# Side-chain substitutions in a minibinder against a DUF4440 protein

The site on this DUF4440 domain-containing protein from Sphingomonadales posed a mixed chemical problem. Aromatic and aliphatic side chains lay among hydroxyls, amides and charged groups, so a binder had to cover greasy surface without stranding polar atoms.

Target sequence: MGYTGPAEDRLAIRELIEAYADAVTRRDAEDWVACWAEDARWEMPDYPEFPPQTGRENIVNLWVSAMAQYPGIMFQAWPGAIEVEGDRAKVRCWTAEVYDQDGDTVRDRGAYEDECVKVDGRWLFSKRSFRNIHKQKQPRGA

Starting 66-residue minibinder: NQFADHLKAVEGKPELYAVAKKYYDLYLANKDSKDAKKISKELAIEMFDEKFEVARKNGNEHFSFP

Structure prediction before any mutation:
């Protein structure tokens, strides 16, 4: 638990997490896919309809479809732990998001278990595994 | 290929299997075309769109994994 390894690496990883969340909120596919390593893996085990995706191309194709489902999403994420060891890191990341869907406001709380790699001086996600913790749904305006 | 992987992943789930099979067959029909890469990308996005519709019909209405 906690935050271990060089402060500069830990800062860069925090900014990676923030850049990801910013790209989701702006719905910017180019900035979003740039957060991923070339051969990264994206997992969402709670959703068996969507098996793990490997590689930027496959990852962004799923994301493009997914973002069509959340037209007003605001996405927030923060690391509860960052463990840096050389050019690799592990992160426990908490997530919160709000979006509108079919007349309801949906508030999701989740977690990412992350692996990061440093490539050519840049930290990128090599693996993100999403777990849903809680969904809250209520009519818009309530 | 990703379409074969998706087909295997939903074996035993008839509605999802039907979607995955449709796009696997479309992939095979177009894999040798001049624009195969572009077509495969479009097919993948369409397949995911249909998977989201199946999930909604079956009561899993609020997927989120940004």
């Amino acid at each position: 638990m906690g935050y271990t390894g060089p402060a500069e690496d830990r800062l860069a990883i925090r900014e990676l997490i923030e850049a990801y969340a910013d790209a989701v909120t702006r719905r910017d596919a180019e900035d979003w896919v740039a957060c991923w390593a070339e051969d990264a893996r994206w997992e969402m085990p709670d959703y068996p309809e969507f098996p793990p995706q490997t590689g930027r191309e496959n990852i962004v194709n799923l994301w493009v479809s997914a973002m069509a489902q959340y037209p007003g999403i605001m996405f927030q994420a923060w690391p509860g732990a960052i463990e840096v060891e050389g050019d690799r890191a592990k992160v426990r990341c908490w997530t919160a998001e709000v979006y509108d869907q079919d007349g309801d406001t949906v508030r999701d709380r989740g977690a990412y278990e992350d692996e990061c790699v440093k490539v050519d001086g840049r930290w990128l996600f090599s693996k993100r595994s999403f777990r849903n913790i809680h969904k809250q749904k209520q009519p818009r305006g309530a | 290929n990703q379409f074969a992987d998706h087909l295997k992943a939903v074996e035993g789930k008839p509605e999802l299997y039907a979607v995955a099979k449709k796009y696997y067959d479309l992939y095979l029909a177009n894999k040798d075309s001049k624009d195969a890469k572009k077509i495969s990308k479009e097919l993948a996005i369409e397949m995911f769109d249909e998977k989201f519709e199946v999930a909604r019909k079956n009561g899993n209405e609020h997927f989120s994994f940004p």

The structures were models, and every effect on binding was computed from them, not measured. Each candidate was made from the baseline, the best design up to that point, and compared with it. Substitutions always refer to binder residues.

## Phe65 to Ile

Phe65, in the binder's C-terminal loop, packed against target Trp42, Met44, Tyr47, Phe50, Leu62 and Phe130. Isoleucine there was computed to be unfavorable and was dropped. The pose shifted, and contact with target Tyr47, Phe50 and Phe130 disappeared, suggesting that the smaller side chain could not span this aromatic pocket.

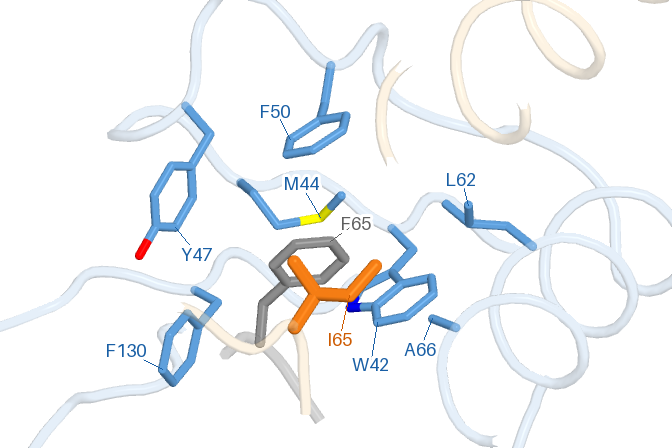
Phe65 to Ile, with the old side chain in gray, the new one in orange, and target residues including Trp42, Tyr47 and Phe130 in blue. Throughout, dashed lines are the polar contacts of just the one model drawn; only those that persist from model to model count as bonds in the text.

## Pro66 to Ile

The terminal proline touched target Val24, Ile73, Phe75 and Glu97, and its backbone hydrogen-bonded to target Tyr20 and Tyr112. The candidate was predicted to bind more tightly and became the baseline. Ile66 kept those bonds and traded target Ile73 and Glu97 for Trp63, Ala66, Met67 and Tyr70, probably reaching more nonpolar surface than the ring could.

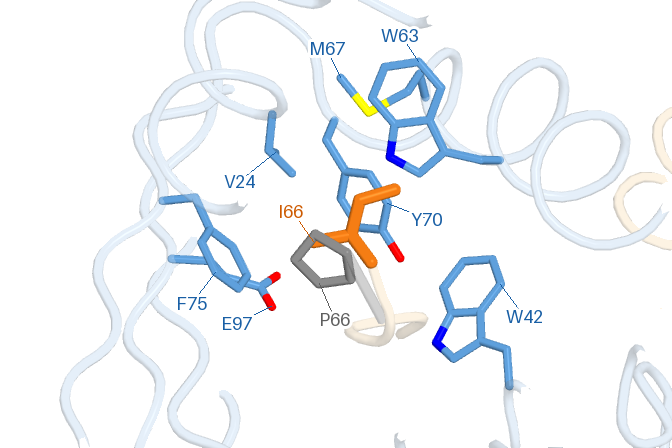
Pro66 to Ile, with target Val24, Trp63, Met67 and Phe75.

## Phe63 to Met, Phe65 to Gln, Ile66 to Leu

Loop residue Phe63 lay against target Tyr47 and Phe50, while Phe65 and Ile66 occupied their pockets. Replacing all three gave a large predicted loss, so the baseline stood. Neither Met63 nor Gln65 reached target Phe50, and Leu66 lost the bond to target Tyr112. Reduced aromatic packing was a plausible cause, though no substitution was isolated.

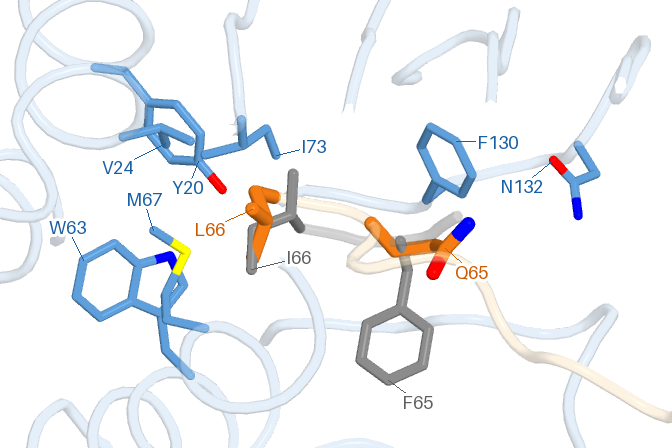
Ile66 to Leu and Phe65 to Gln, with target Tyr20, Met67 and Phe130.

## Lys41 to Gln, Ile45 to Tyr, Glu61 to Leu

On helix 3, Lys41 hydrogen-bonded to target Asn61, and Ile45 packed on target Asn61 and Val64. In the loop, Glu61 grazed target Gln101. This candidate came out far behind in the prediction and was discarded. Gln41 and Tyr45 both bonded to target Asn61, Leu61 found no steady partner, and binder Ser64 lost a backbone bond to target Tyr70. These modest changes did not explain so large a loss.

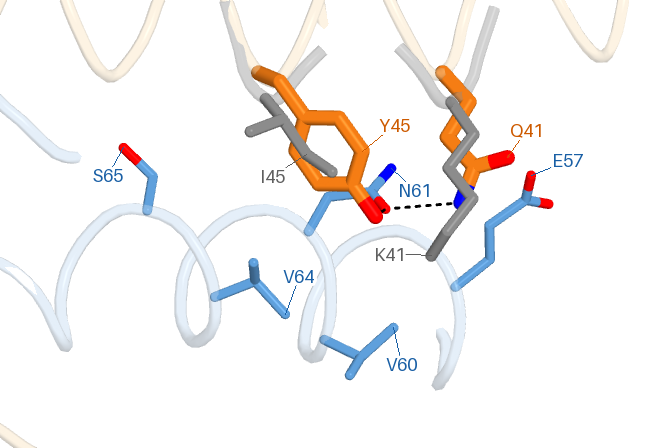
Ile45 to Tyr and Lys41 to Gln, with target Asn61 and Val64.

## Asp49 to Ser

Asp49, on helix 3, hydrogen-bonded to target Ser65 through both side chain and backbone. The serine version was expected to be a weaker binder and was not kept. Only the side-chain bond remained at this position, and a neutral hydroxyl may have been a poorer acceptor than the carboxylate.

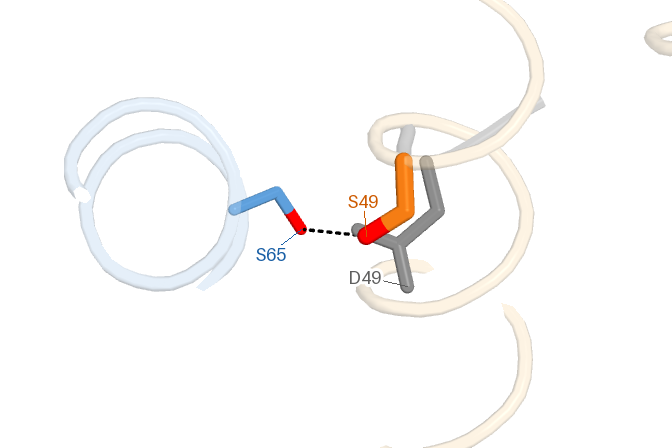
Asp49 to Ser, with target Ser65.

## His6 to Met, Lys37 to Arg, Phe52 to Gln

His6, on helix 1, contacted target Pro51 and Gln53. On helix 3, Lys37 brushed target Glu57, and Phe52 covered target Phe50, Ser65, Ala66 and Gln69. The combination was computed to be strongly unfavorable and was rejected. Met6 retained only target Pro51, and Arg37 had no stable contact. Gln52 bonded to target Tyr70 but packed only on Phe50, making the missing ring a likely contributor.

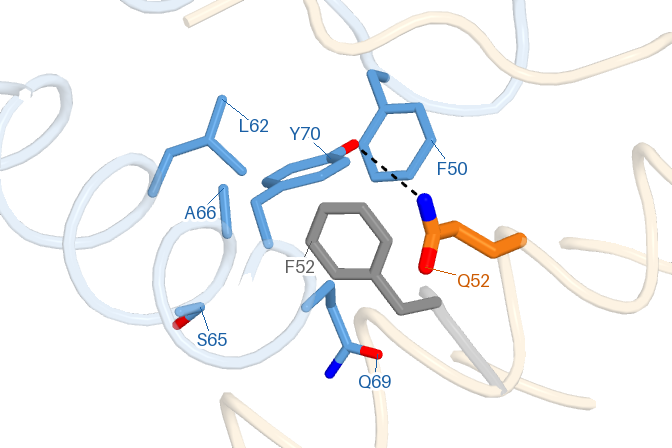
Phe52 to Gln, with target Phe50, Gln69 and Tyr70.

## Phe48 to Thr

Phe48 projected from helix 3 onto target Phe50, Gln53, Asn61, Leu62 and Ser65. With threonine, the binder was predicted to bind far more weakly, and the baseline stayed. The model could not place the binder reliably, consistent with the ring having anchored the helix.

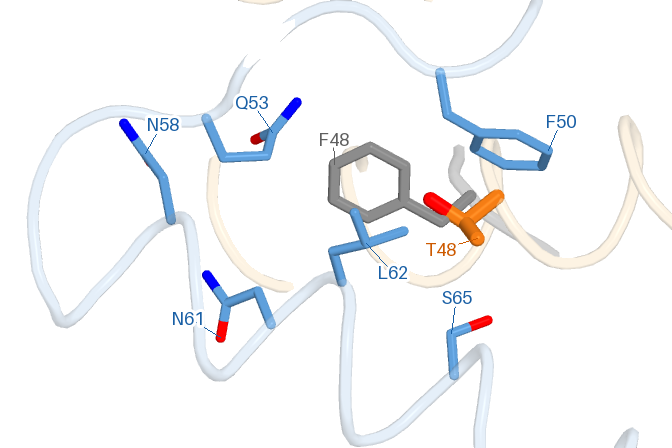
Phe48 to Thr, with target Phe50, Asn61 and Leu62.

## Glu61 to Asn

Glu61 made only glancing contact with target Gln101. Asparagine left predicted binding essentially unchanged and was not adopted here. Its contact was equally faint, so the charge apparently mattered little.

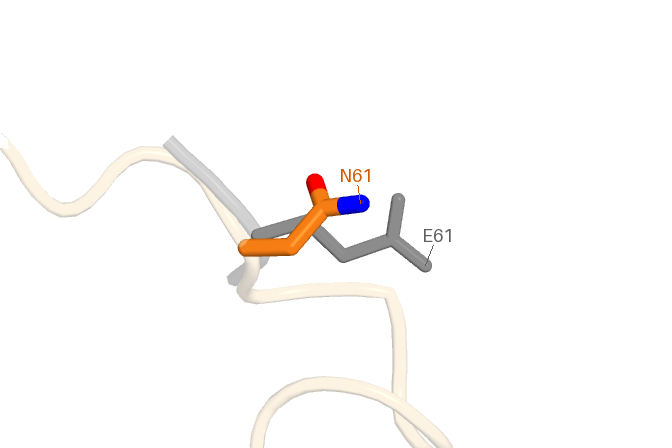
Glu61 to Asn, with no target residue near enough to be drawn.

## Ile45 to Phe, Phe48 to Trp, Phe63 to Ile

Ile45 and Phe48 both rested on target Asn61, among other neighbors, and Phe63 on target Tyr47 and Phe50. The prediction put this candidate far behind, and it was set aside. Ile63 kept its packing partners, but Phe45, Trp48 and binder Lys41 and Ala44 all lost target Asn61. The larger rings may have pushed helix 3 away.

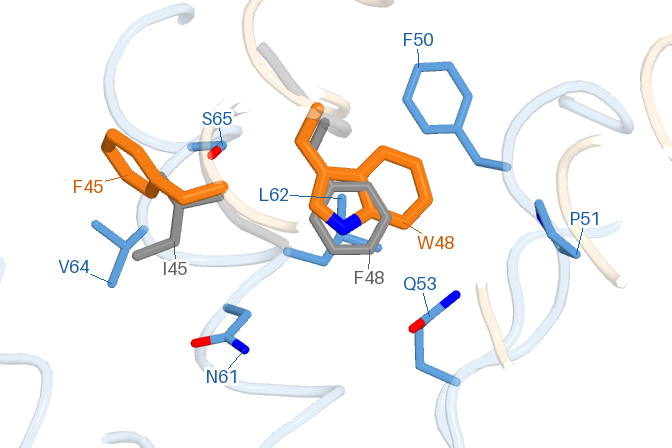
Phe48 to Trp and Ile45 to Phe, with target Asn61, Leu62 and Val64.

## Ala55 to Glu, Ile66 to Arg

Ala55, on helix 3, touched target Glu49, and Ile66 sat in the terminal pocket. The pair brought a predicted loss and was not retained. Arg66 formed a salt bridge with target Glu97 but gave up Trp63 and Met67, while Glu55 came close to target Glu49. Repulsion or lost packing could have outweighed the bridge.

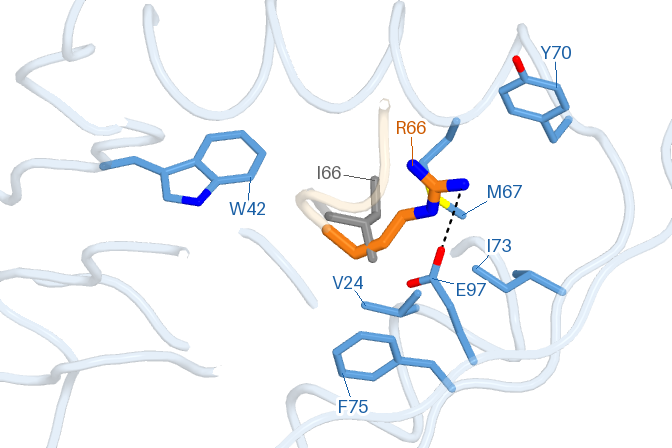
Ile66 to Arg, with target Met67, Phe75 and Glu97.

## Lys51 to Met, Asn60 to Ile

Lys51, on helix 3, packed on target Phe50 and bonded to the backbone of target Glu49, to which loop residue Asn60 also hydrogen-bonded. The candidate came out ahead in the prediction and became the baseline. Both bonds vanished: Met51 stayed on target Phe50, and Ile60 only skimmed target Glu49. Binder Gln2 gained bonds to target Gln53 and Asn61. An uncharged neighbor may have suited the target's ring, but the two substitutions were not separated.

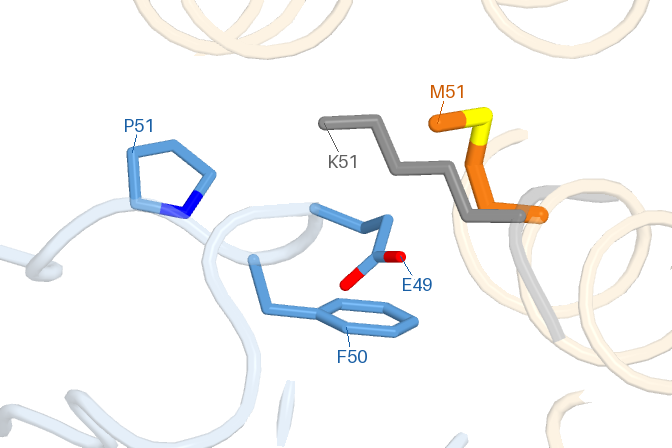
Lys51 to Met, with target Glu49, Phe50 and Pro51.

## Gln2 to Thr, Ile66 to Lys

Gln2, on helix 1, bonded to target Gln53, Asn58 and Asn61, and Ile66 packed on target Val24, Trp63, Met67, Tyr70 and Phe75. The change was computed to be about neutral, so the baseline remained. Thr2 kept only target Gln53, while Lys66 formed salt bridges with target Glu97 and Asp108. These may have offset the lost bonds and packing.

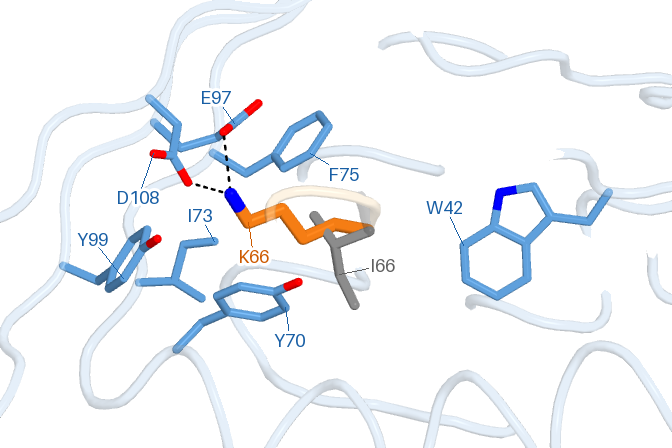
Ile66 to Lys, with target Phe75, Glu97 and Asp108.

## His6 to Thr, Ala55 to Leu, Glu61 to Asn

His6 contacted target Glu49, Phe50 and Pro51, Ala55 now had no steady partner, and Glu61 grazed target Gln101. This design was expected to be a stronger binder, and all three substitutions were carried forward. Thr6 hardly reached target Pro51, Leu55 packed on target Phe50, and binder Asn61 made a backbone bond to target Gln101. Since the asparagine alone had been neutral on an earlier baseline, the leucine's packing was a plausible but unproven explanation.

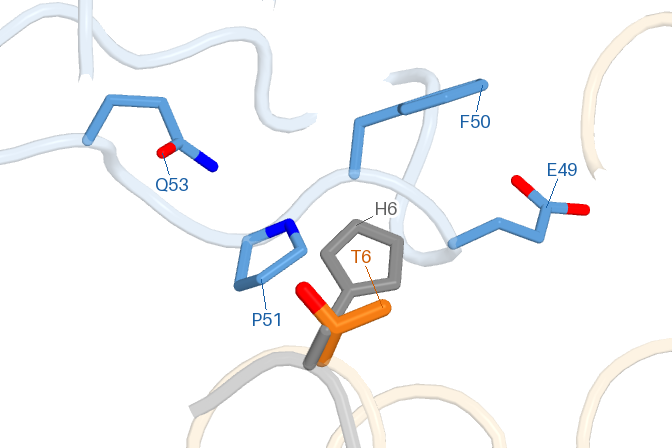
His6 to Thr, with target Glu49, Phe50 and Pro51.

## Ala9 to Trp, Lys41 to Tyr, Asp49 to His

Ala9, on helix 1, touched target Pro51, while Lys41 and Asp49 bonded to target Asn61 and Ser65, respectively. The candidate was predicted to bind more weakly and was dropped. Trp9 spread over target Phe50, Pro51 and Pro52, but Tyr41 and His49 lost their hydrogen bonds, and binder Lys13 lost its salt bridge with target Glu49. The added packing apparently did not compensate.

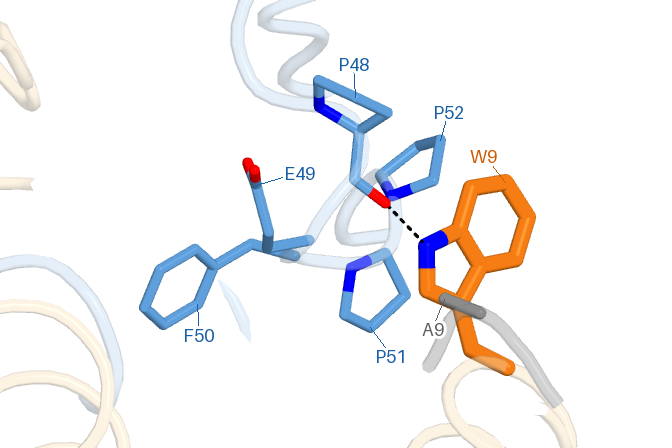
Ala9 to Trp, with target Pro48, Phe50, Pro51 and Pro52.

## Ala44 to Asp, Phe52 to Gly

On helix 3, Ala44 lay against target Asn61, and Phe52 against target Phe50, Leu62, Ser65, Ala66 and Gln69. A large predicted loss ruled this pair out. No trustworthy binding arrangement emerged. Glycine removed a broad contact and tends to destabilize helices, although crowding by the aspartate could also have contributed.

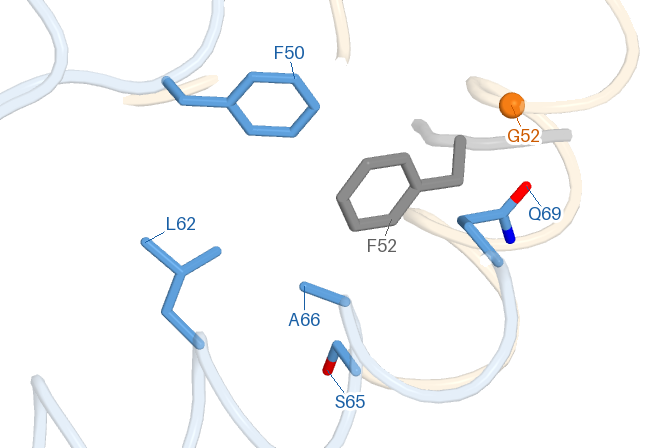
Phe52 to Gly, with target Phe50, Leu62 and Gln69.

## Asn61 to Ile, Phe65 to Arg

Binder Asn61 contacted target Gln101, and Phe65 filled the aromatic pocket. The pair was computed to be unfavorable and was not kept. Ile61 packed on target Gln101, Lys135 and Lys137. Arg65 left the pocket for target Met67, Tyr70 and Ile73, near the like charge of target Arg27, probably because the pocket's nonpolar lining suited it poorly.

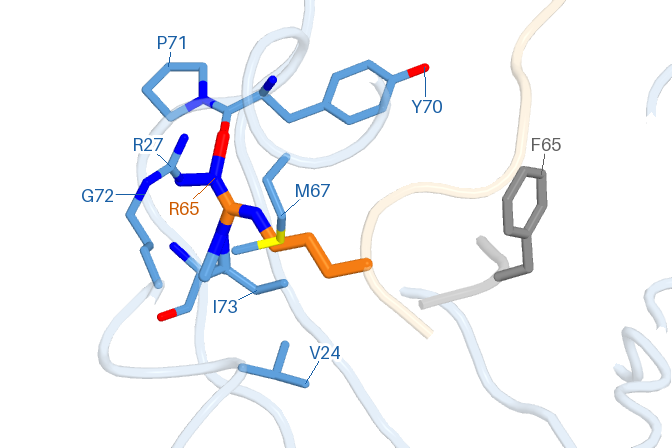
Phe65 to Arg, with the old binder overlaid on the new pose near target Arg27, Met67 and Tyr70.

## Phe48 to Ser, Phe52 to Met, Phe63 to Val

All three phenylalanines touched target Phe50, with Phe48 and Phe52 also on target Leu62. The candidate was expected to be a much weaker binder, and the baseline held. Ser48 made only faint contacts, Met52 lost target Leu62 and Ser65, and Val63 lost target Phe50. The loss likely reflected the dismantling of this aromatic cluster.

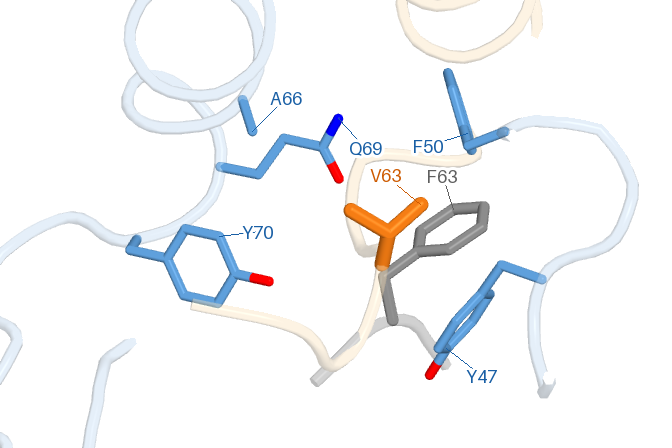
Phe63 to Val, with target Tyr47, Phe50 and Tyr70.

## The resulting design

The best design carried His6 to Thr, Lys51 to Met, Ala55 to Leu, Asn60 to Ile, Glu61 to Asn and Pro66 to Ile. It was predicted to bind far more tightly than the start, with a confidently modeled interface.

Final sequence: NQFADTLKAVEGKPELYAVAKKYYDLYLANKDSKDAKKISKELAIEMFDEMFEVLRKNGINHFSFI

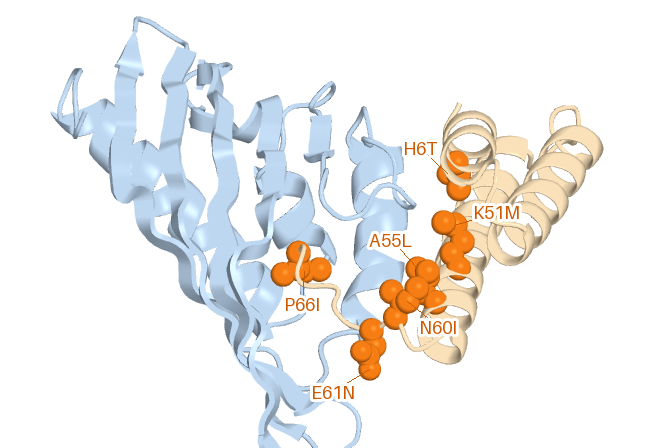
The final complex, with the target in pale blue, the binder in pale orange, and side chains that differ from the start as orange spheres.

## What the predictions favored

The predictions favored phenylalanine at binder positions 48, 52, 63 and 65, surrounding target Phe50 and filling the pocket by target Trp42 and Phe130. The evidence was clearest for 48 and 65, which were each changed alone. Nonpolar Met51 and Leu55 extended this cluster in favorable combinations.

At binder position 66, isoleucine was preferred to proline, while lysine reaching the target's acids was tolerated alongside Thr2. Along helix 3, the models favored Asp49 at target Ser65 and, less certainly, Lys41 and compact Ala44 and Ile45 beside target Asn61.

The changes to avoid were small or polar replacements for the phenylalanines and, on evidence from combined substitutions only, bulkier rings along helix 3 and an acid next to target Glu49.